The target was the addiction module toxin RelE from Pseudomonadota, possibly represented by a single domain. Its binding site lay mainly on helices, extended onto neighbouring strands, and mixed exposed nonpolar side chains with acidic residues and arginines.

Target sequence: MRLDWSVLAVADRERIFDYVATDNPRAAVALDERIEQHVEVLLAFPESGRPGRVEGTRELIVGGTPYIAAYRIDSRAIRILRILHMSQLWPDGLP

Starting design, a 72-residue minibinder: DEDEELVEAMRRFYAKMRKKAKKLAREIAAARGLDADDEDFDYEAYDDDPEFNEKFDAAYEEEYKEFQRLLQ

The two are predicted to dock like this:
């Protein structure tokens, strides 16, 4: 089982990093590392996230942060689809 | 100082990944006879493309591990 990052999820991480780094560079680095570390736990425990709002996906809360990793379990990979802020509406009118 | 250097290294990592994704998607589009030079080229549309995924995942793994060594 391997970890695959969608290009959209990598773009999400860049956007989050740039936003936080404007005010707090150290926190921005720490947040990005925490996102990566929490997502890597899915390799050992793929069903740690809850069933996602989009059918066929799961959501992992990145502990200690306001962010959620939306992901899918494929036969040989965990694919990270998006990194989203809990307070933001999801695409297509999700809450 | 050291915080600034870490931020710049991380920005370079993300900028490099974005440039690689754009280039990769354009190369795939061009190889298929599609318009790859459009100013509005949507490289993110290739996110579900198997050829793009394989190559992008390999590039990400290589660059992220190298980036982590620099942070150590």

All structures and binding effects described here were inferred by computation, not observed experimentally. At each step, a substitution was made in the best design so far, termed the template, and judged against it.

The first substitution, Y14K, was a large regression in predicted binding. In binder helix 1, Tyr14 had packed against target Val10, Arg13, Glu14 and Asp32 and hydrogen-bonded to Arg13 and Asp32. The lysine variant could not be placed reliably, so its contacts were unknown. A flexible, charged chain was presumably a poor replacement for the ring, and the starting design remained the template.

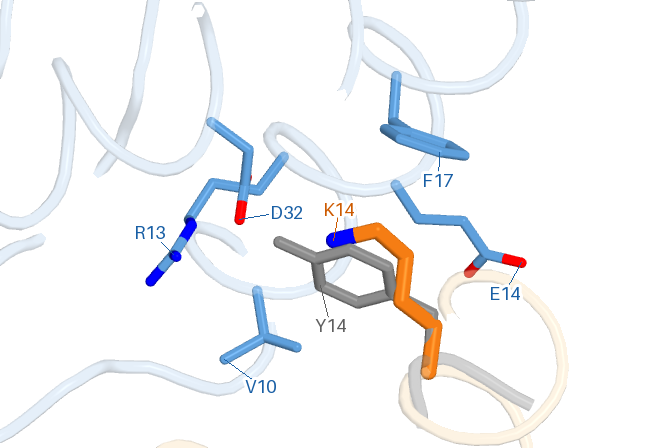
Y14K is shown with target Val10, Arg13, Glu14, Phe17 and Asp32, with the old side chain gray, the new one orange and target residues blue. Throughout, dashed lines are the polar contacts of just the one model drawn; the discussion ignores those that don't recur across predictions.

Predicted affinity for the Y64H variant went up. Tyr64, in binder helix 2, had rested against target Glu36; histidine kept that contact and added a hydrogen bond to it, plausibly because a ring NH suits a carboxylate. Elsewhere, binder Asp48 gained a salt bridge to target Arg72, while binder Asp47 lost a hydrogen bond to the backbone of target Val7. This variant became the template.

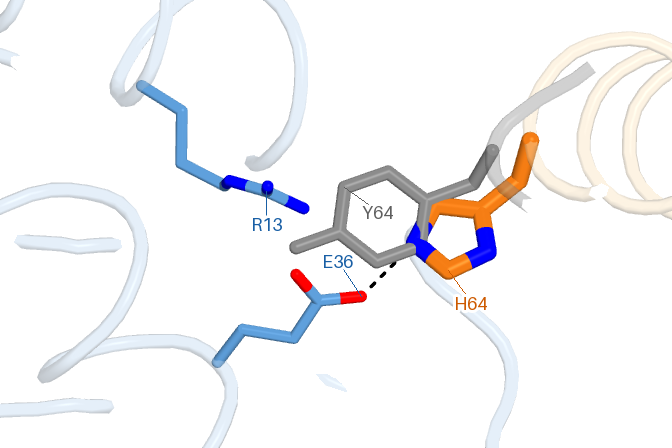
Y64H is shown with target Arg13 and Glu36.

The main point about Y14F was that it left the modelled interaction essentially alone. Phenylalanine gave up the hydrogen bonds to target Arg13 and Asp32, but preserved the packing and also reached target Phe17. Together with the lysine result, this suggested that the ring mattered more than its hydroxyl. The template kept tyrosine.

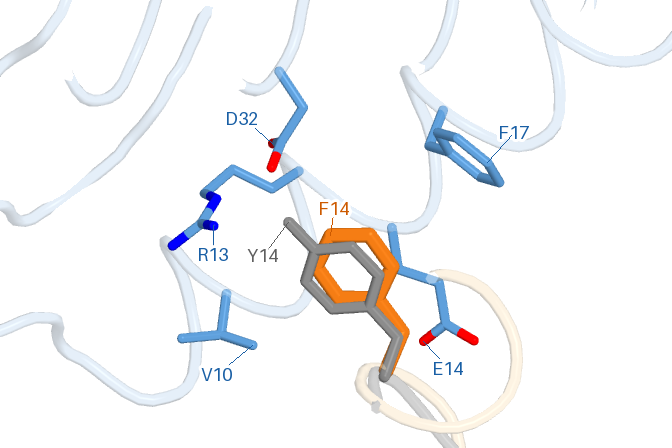
Y14F is shown with target Val10, Arg13, Glu14, Phe17 and Asp32.

The K20H variant was predicted to engage the target about as strongly as the template did. Neither side chain at this helix 1 position made lasting contact with the target. Binder Arg18 gained packing against target Glu14 and binder Tyr14 lost packing against target Asp32, with no evident net effect. The substitution was dropped.

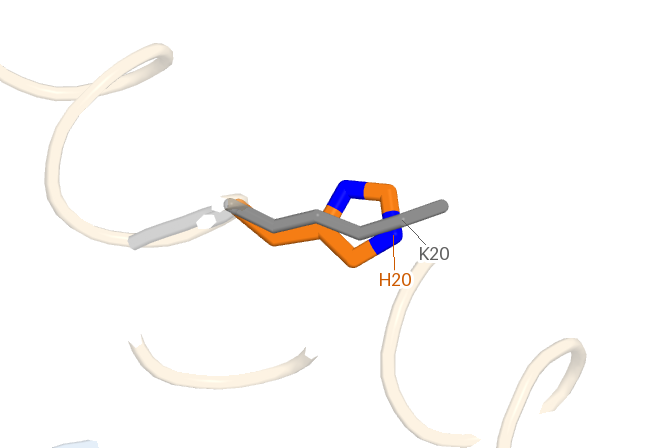
K20H is shown with no target residue near enough to draw.

The model suggested that D47E left affinity roughly where it was. In the binder loop, Asp47 had touched target Val7 and Leu8 and formed a salt bridge with target Arg79. The longer glutamate retained only the Leu8 contact, and the bridge from binder Asp48 to target Arg72 also disappeared. These ion pairs therefore seemed dispensable, although the template kept aspartate.

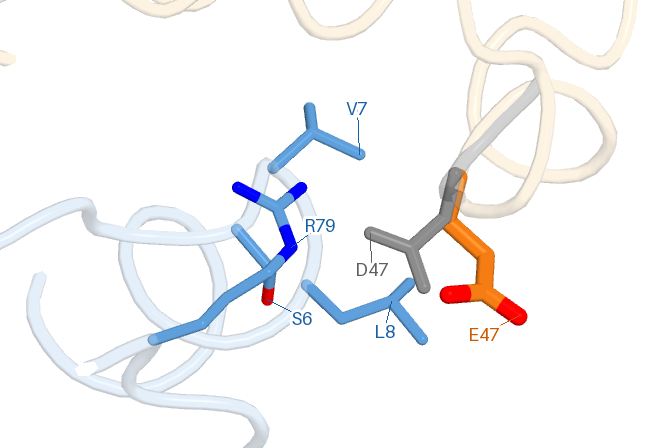
D47E is shown with target Ser6, Val7, Leu8 and Arg79.

The next step, F56N, was a regression from the template in computed binding. Phe56, in binder helix 2, had covered target Val7 and Val10, whereas asparagine only grazed Val7. A small polar amide was probably ill suited to this nonpolar patch. Binder Asp47 also regained its hydrogen bond to the target Val7 backbone, and binder Asp48 lost its bridge to target Arg72. Phenylalanine was retained.

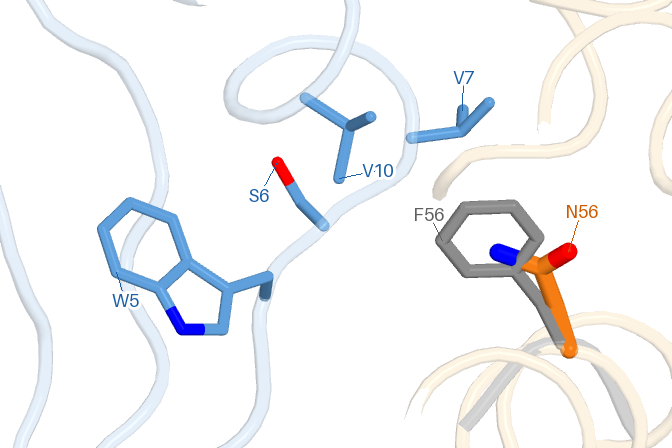
F56N is shown with target Trp5, Ser6, Val7 and Val10.

Predicted affinity for the Y60W variant stayed about the same. Tyr60, in binder helix 2, had lain against target Trp5 and Val10 and hydrogen-bonded to target Arg13. Tryptophan maintained the packing without that bond, implying that another large aromatic surface could serve. It was not carried forward.

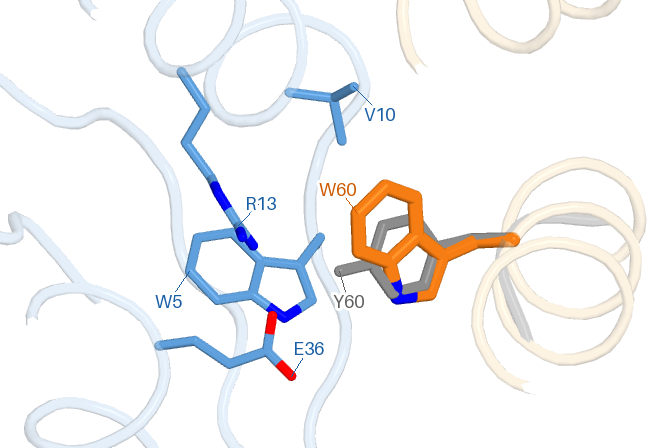
Y60W is shown with target Trp5, Val10, Arg13 and Glu36.

The finding for D57R was that it scarcely altered predicted binding. Asp57, in binder helix 2, had formed a salt bridge with target Arg79 while touching the like-charged target Asp4. Arginine instead paired with Asp4 but lay against target Arg2, so each residue apparently combined an attraction with a repulsion. New hydrogen bonds from binder Asp47 to target Val7, Leu8 and Arg79, all involving backbone atoms, brought no evident benefit. The template was unchanged.

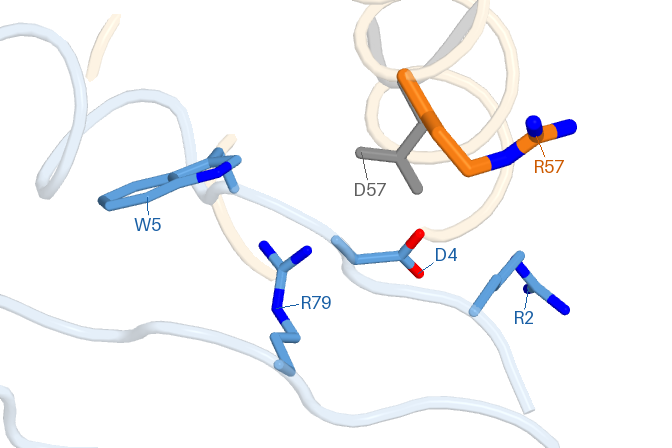
D57R is shown with target Arg2, Asp4, Trp5 and Arg79.

In the model, the F56Y variant bound about as tightly as the template. Tyrosine covered target Val7 and Val10 as phenylalanine had, supporting the inference that asparagine had lacked the necessary nonpolar surface. The added hydroxyl found no steady partner on the target, and phenylalanine stayed.

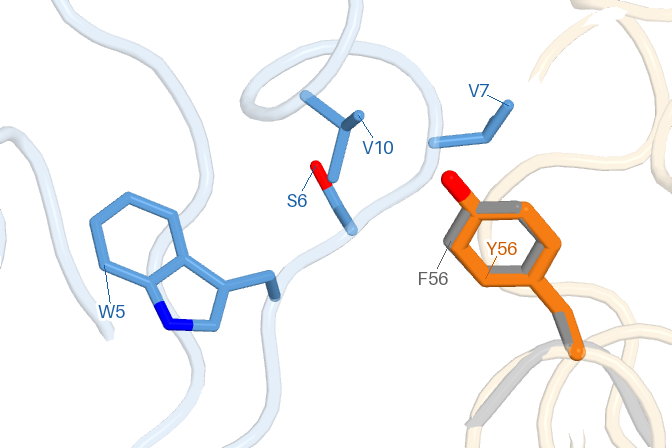
F56Y is shown with target Trp5, Ser6, Val7 and Val10.

The calculations suggested that M10L left affinity much as before. Like Met10 in binder helix 1, the similarly hydrophobic leucine contacted target Phe17, Val29 and Asp32. Nearby, binder Val7 exchanged contact with target Phe17 for target Val29, and binder Arg11 lost its salt bridge to target Asp18. Leucine was not adopted.

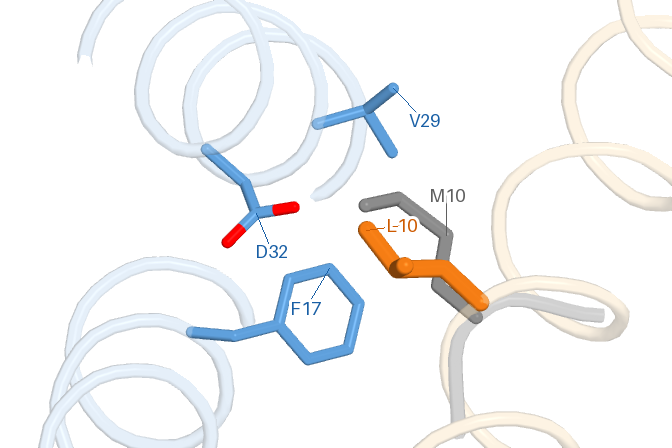
M10L is shown with target Phe17, Val29 and Asp32.

At the same position, M10Y was an improvement on the template in predicted binding. Tyrosine preserved methionine's contacts with target Phe17, Val29 and Asp32 and added a hydrogen bond to target Glu33. Either the broad, rigid ring or the new bond could have contributed, and this step did not separate them. The variant, carrying both M10Y and Y64H, became the template.

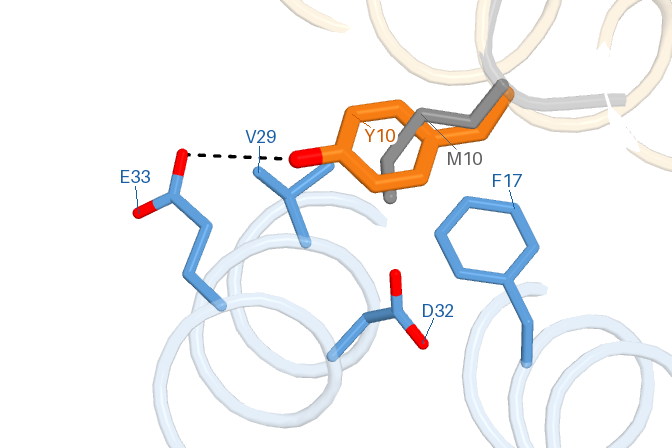
M10Y is shown with target Phe17, Val29, Asp32 and Glu33.

Computed affinity for the E44Q variant held roughly level. Both glutamate and glutamine at this binder loop position leaned on target Leu8, a contact that should not require a charge. Binder Asp48 gained a salt bridge to target Arg79 without apparent advantage, and glutamate was kept.

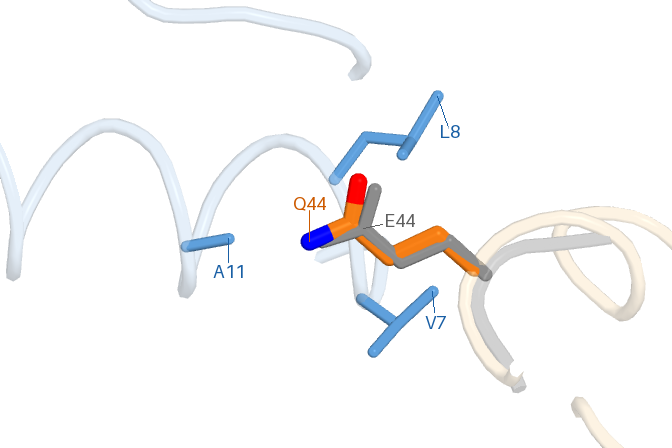
E44Q is shown with target Val7, Leu8 and Ala11.

The result for Y14F, repeated on the new template, was again little change in the modelled interaction. Phenylalanine packed against target Val10, Arg13, Glu14 and Phe17, but lost tyrosine's hydrogen bonds and, this time, its packing against target Asp32. Binder Glu61 gained a salt bridge to target Arg2. The ring again appeared sufficient, and tyrosine remained in place.

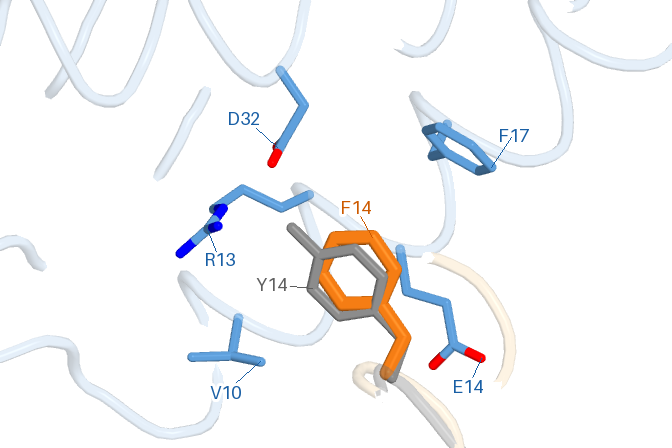
Y14F is shown with target Val10, Arg13, Glu14, Phe17 and Asp32.

The R12E variant was expected to engage the target about as strongly as the template did. Neither residue at this helix 1 position touched the target consistently, which probably explained why charge reversal was tolerated. Binder Asp47 lost its bridge to target Arg79, again without evident cost. The substitution was set aside.

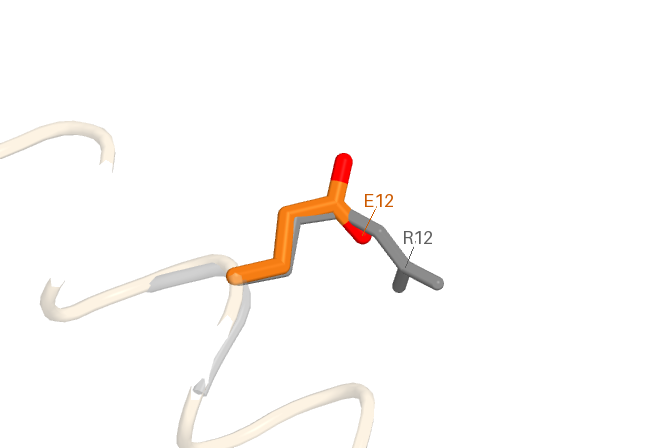
R12E is shown with no target residue near enough to draw.

The model suggested that Y60Q left affinity lower than before. Glutamine hydrogen-bonded to the backbone of target Trp5, but gave up tyrosine's packing against target Trp5 and Val10 and its bond to target Arg13. Binder His64 also lost packing against target Glu36. Because tryptophan had shed the Arg13 bond without penalty, lost packing was the likelier cause. Tyrosine was retained.

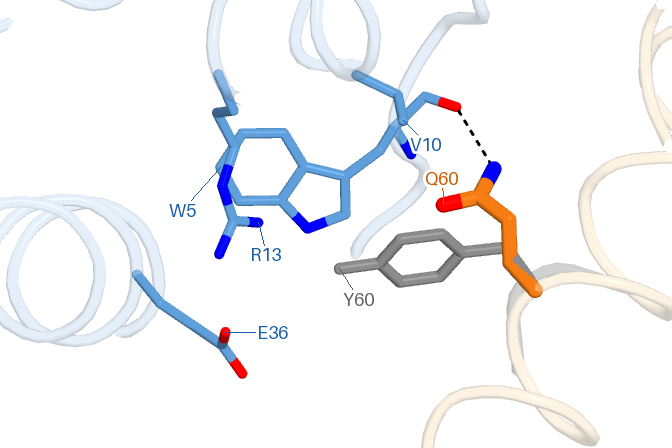
Y60Q is shown with target Trp5, Val10, Arg13 and Glu36.

The substitution Y10F amounted to no appreciable change from the template in predicted binding. Phenylalanine still contacted target Phe17, Val29 and Asp32, and rested against target Glu33 instead of hydrogen-bonding to it. The earlier gain over methionine thus probably owed more to the aromatic ring than to the hydroxyl. The template kept tyrosine.

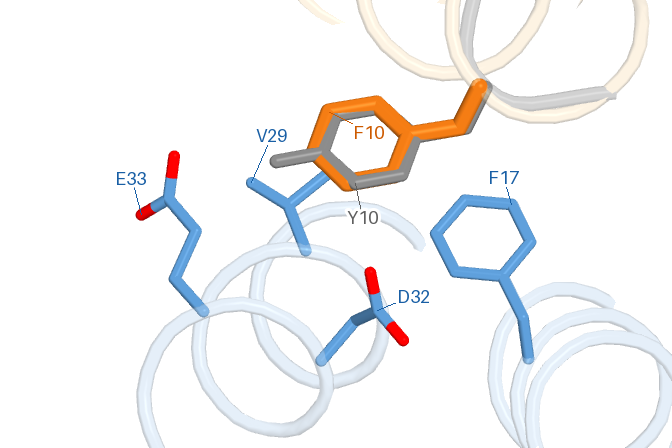
Y10F is shown with target Phe17, Val29, Asp32 and Glu33.

Predicted affinity for the Y10E variant went down. Glutamate still touched target Phe17 and Asp32, but lost the contact with target Val29 and the hydrogen bond to target Glu33, and placed a negative charge beside Asp32. Reduced packing and charge repulsion may both have contributed, and the substitution was discarded.

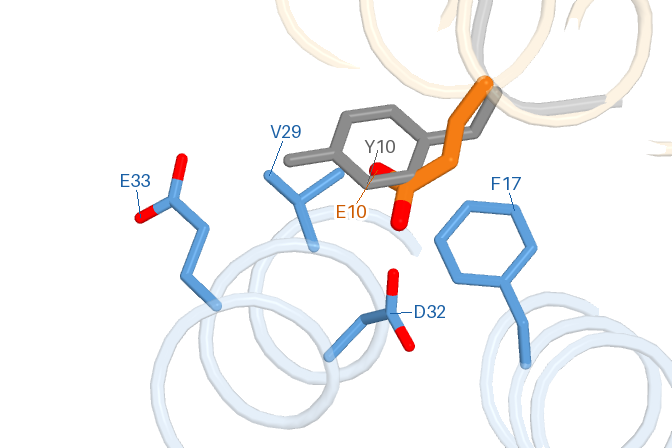
Y10E is shown with target Phe17, Val29, Asp32 and Glu33.

The best design overall carried M10Y and Y64H. Its predicted binding was far better than that of the starting design, and its interface was modelled with confidence.

Final sequence: DEDEELVEAYRRFYAKMRKKAKKLAREIAAARGLDADDEDFDYEAYDDDPEFNEKFDAAYEEEHKEFQRLLQ

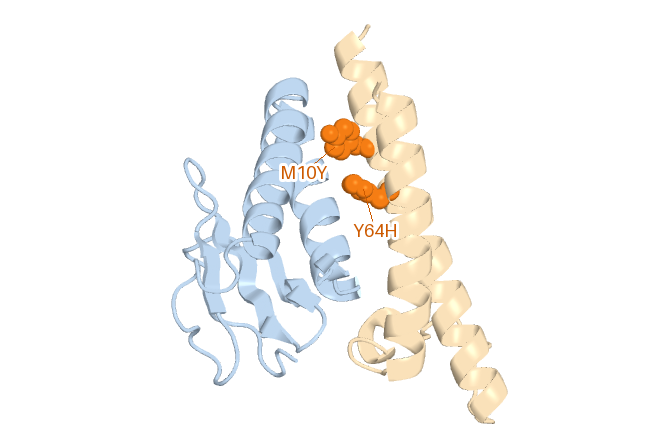
The final complex is shown with the target pale blue, the binder pale orange and the M10Y and Y64H side chains as orange spheres.

Taken together, the predictions favored an interface carried by aromatic side chains at binder positions 10, 14, 56 and 60. Tyrosine or phenylalanine served at position 10 against target Phe17 and Val29, at position 14 against target Val10, Arg13 and Glu14, and at position 56 over target Val7 and Val10. Position 60 accepted tyrosine or tryptophan against target Trp5 and Val10. The hydroxyls at these positions appeared individually optional, whereas position 64 favored histidine, hydrogen-bonded to target Glu36, over tyrosine. The substitutions tried at charged binder positions 12, 20, 44, 47 and 57 offered no predicted gain. The predictions argued against replacing the central rings with charged or small polar side chains, namely glutamate at position 10 beside target Asp32, asparagine at 56, glutamine at 60 and, above all, lysine at 14.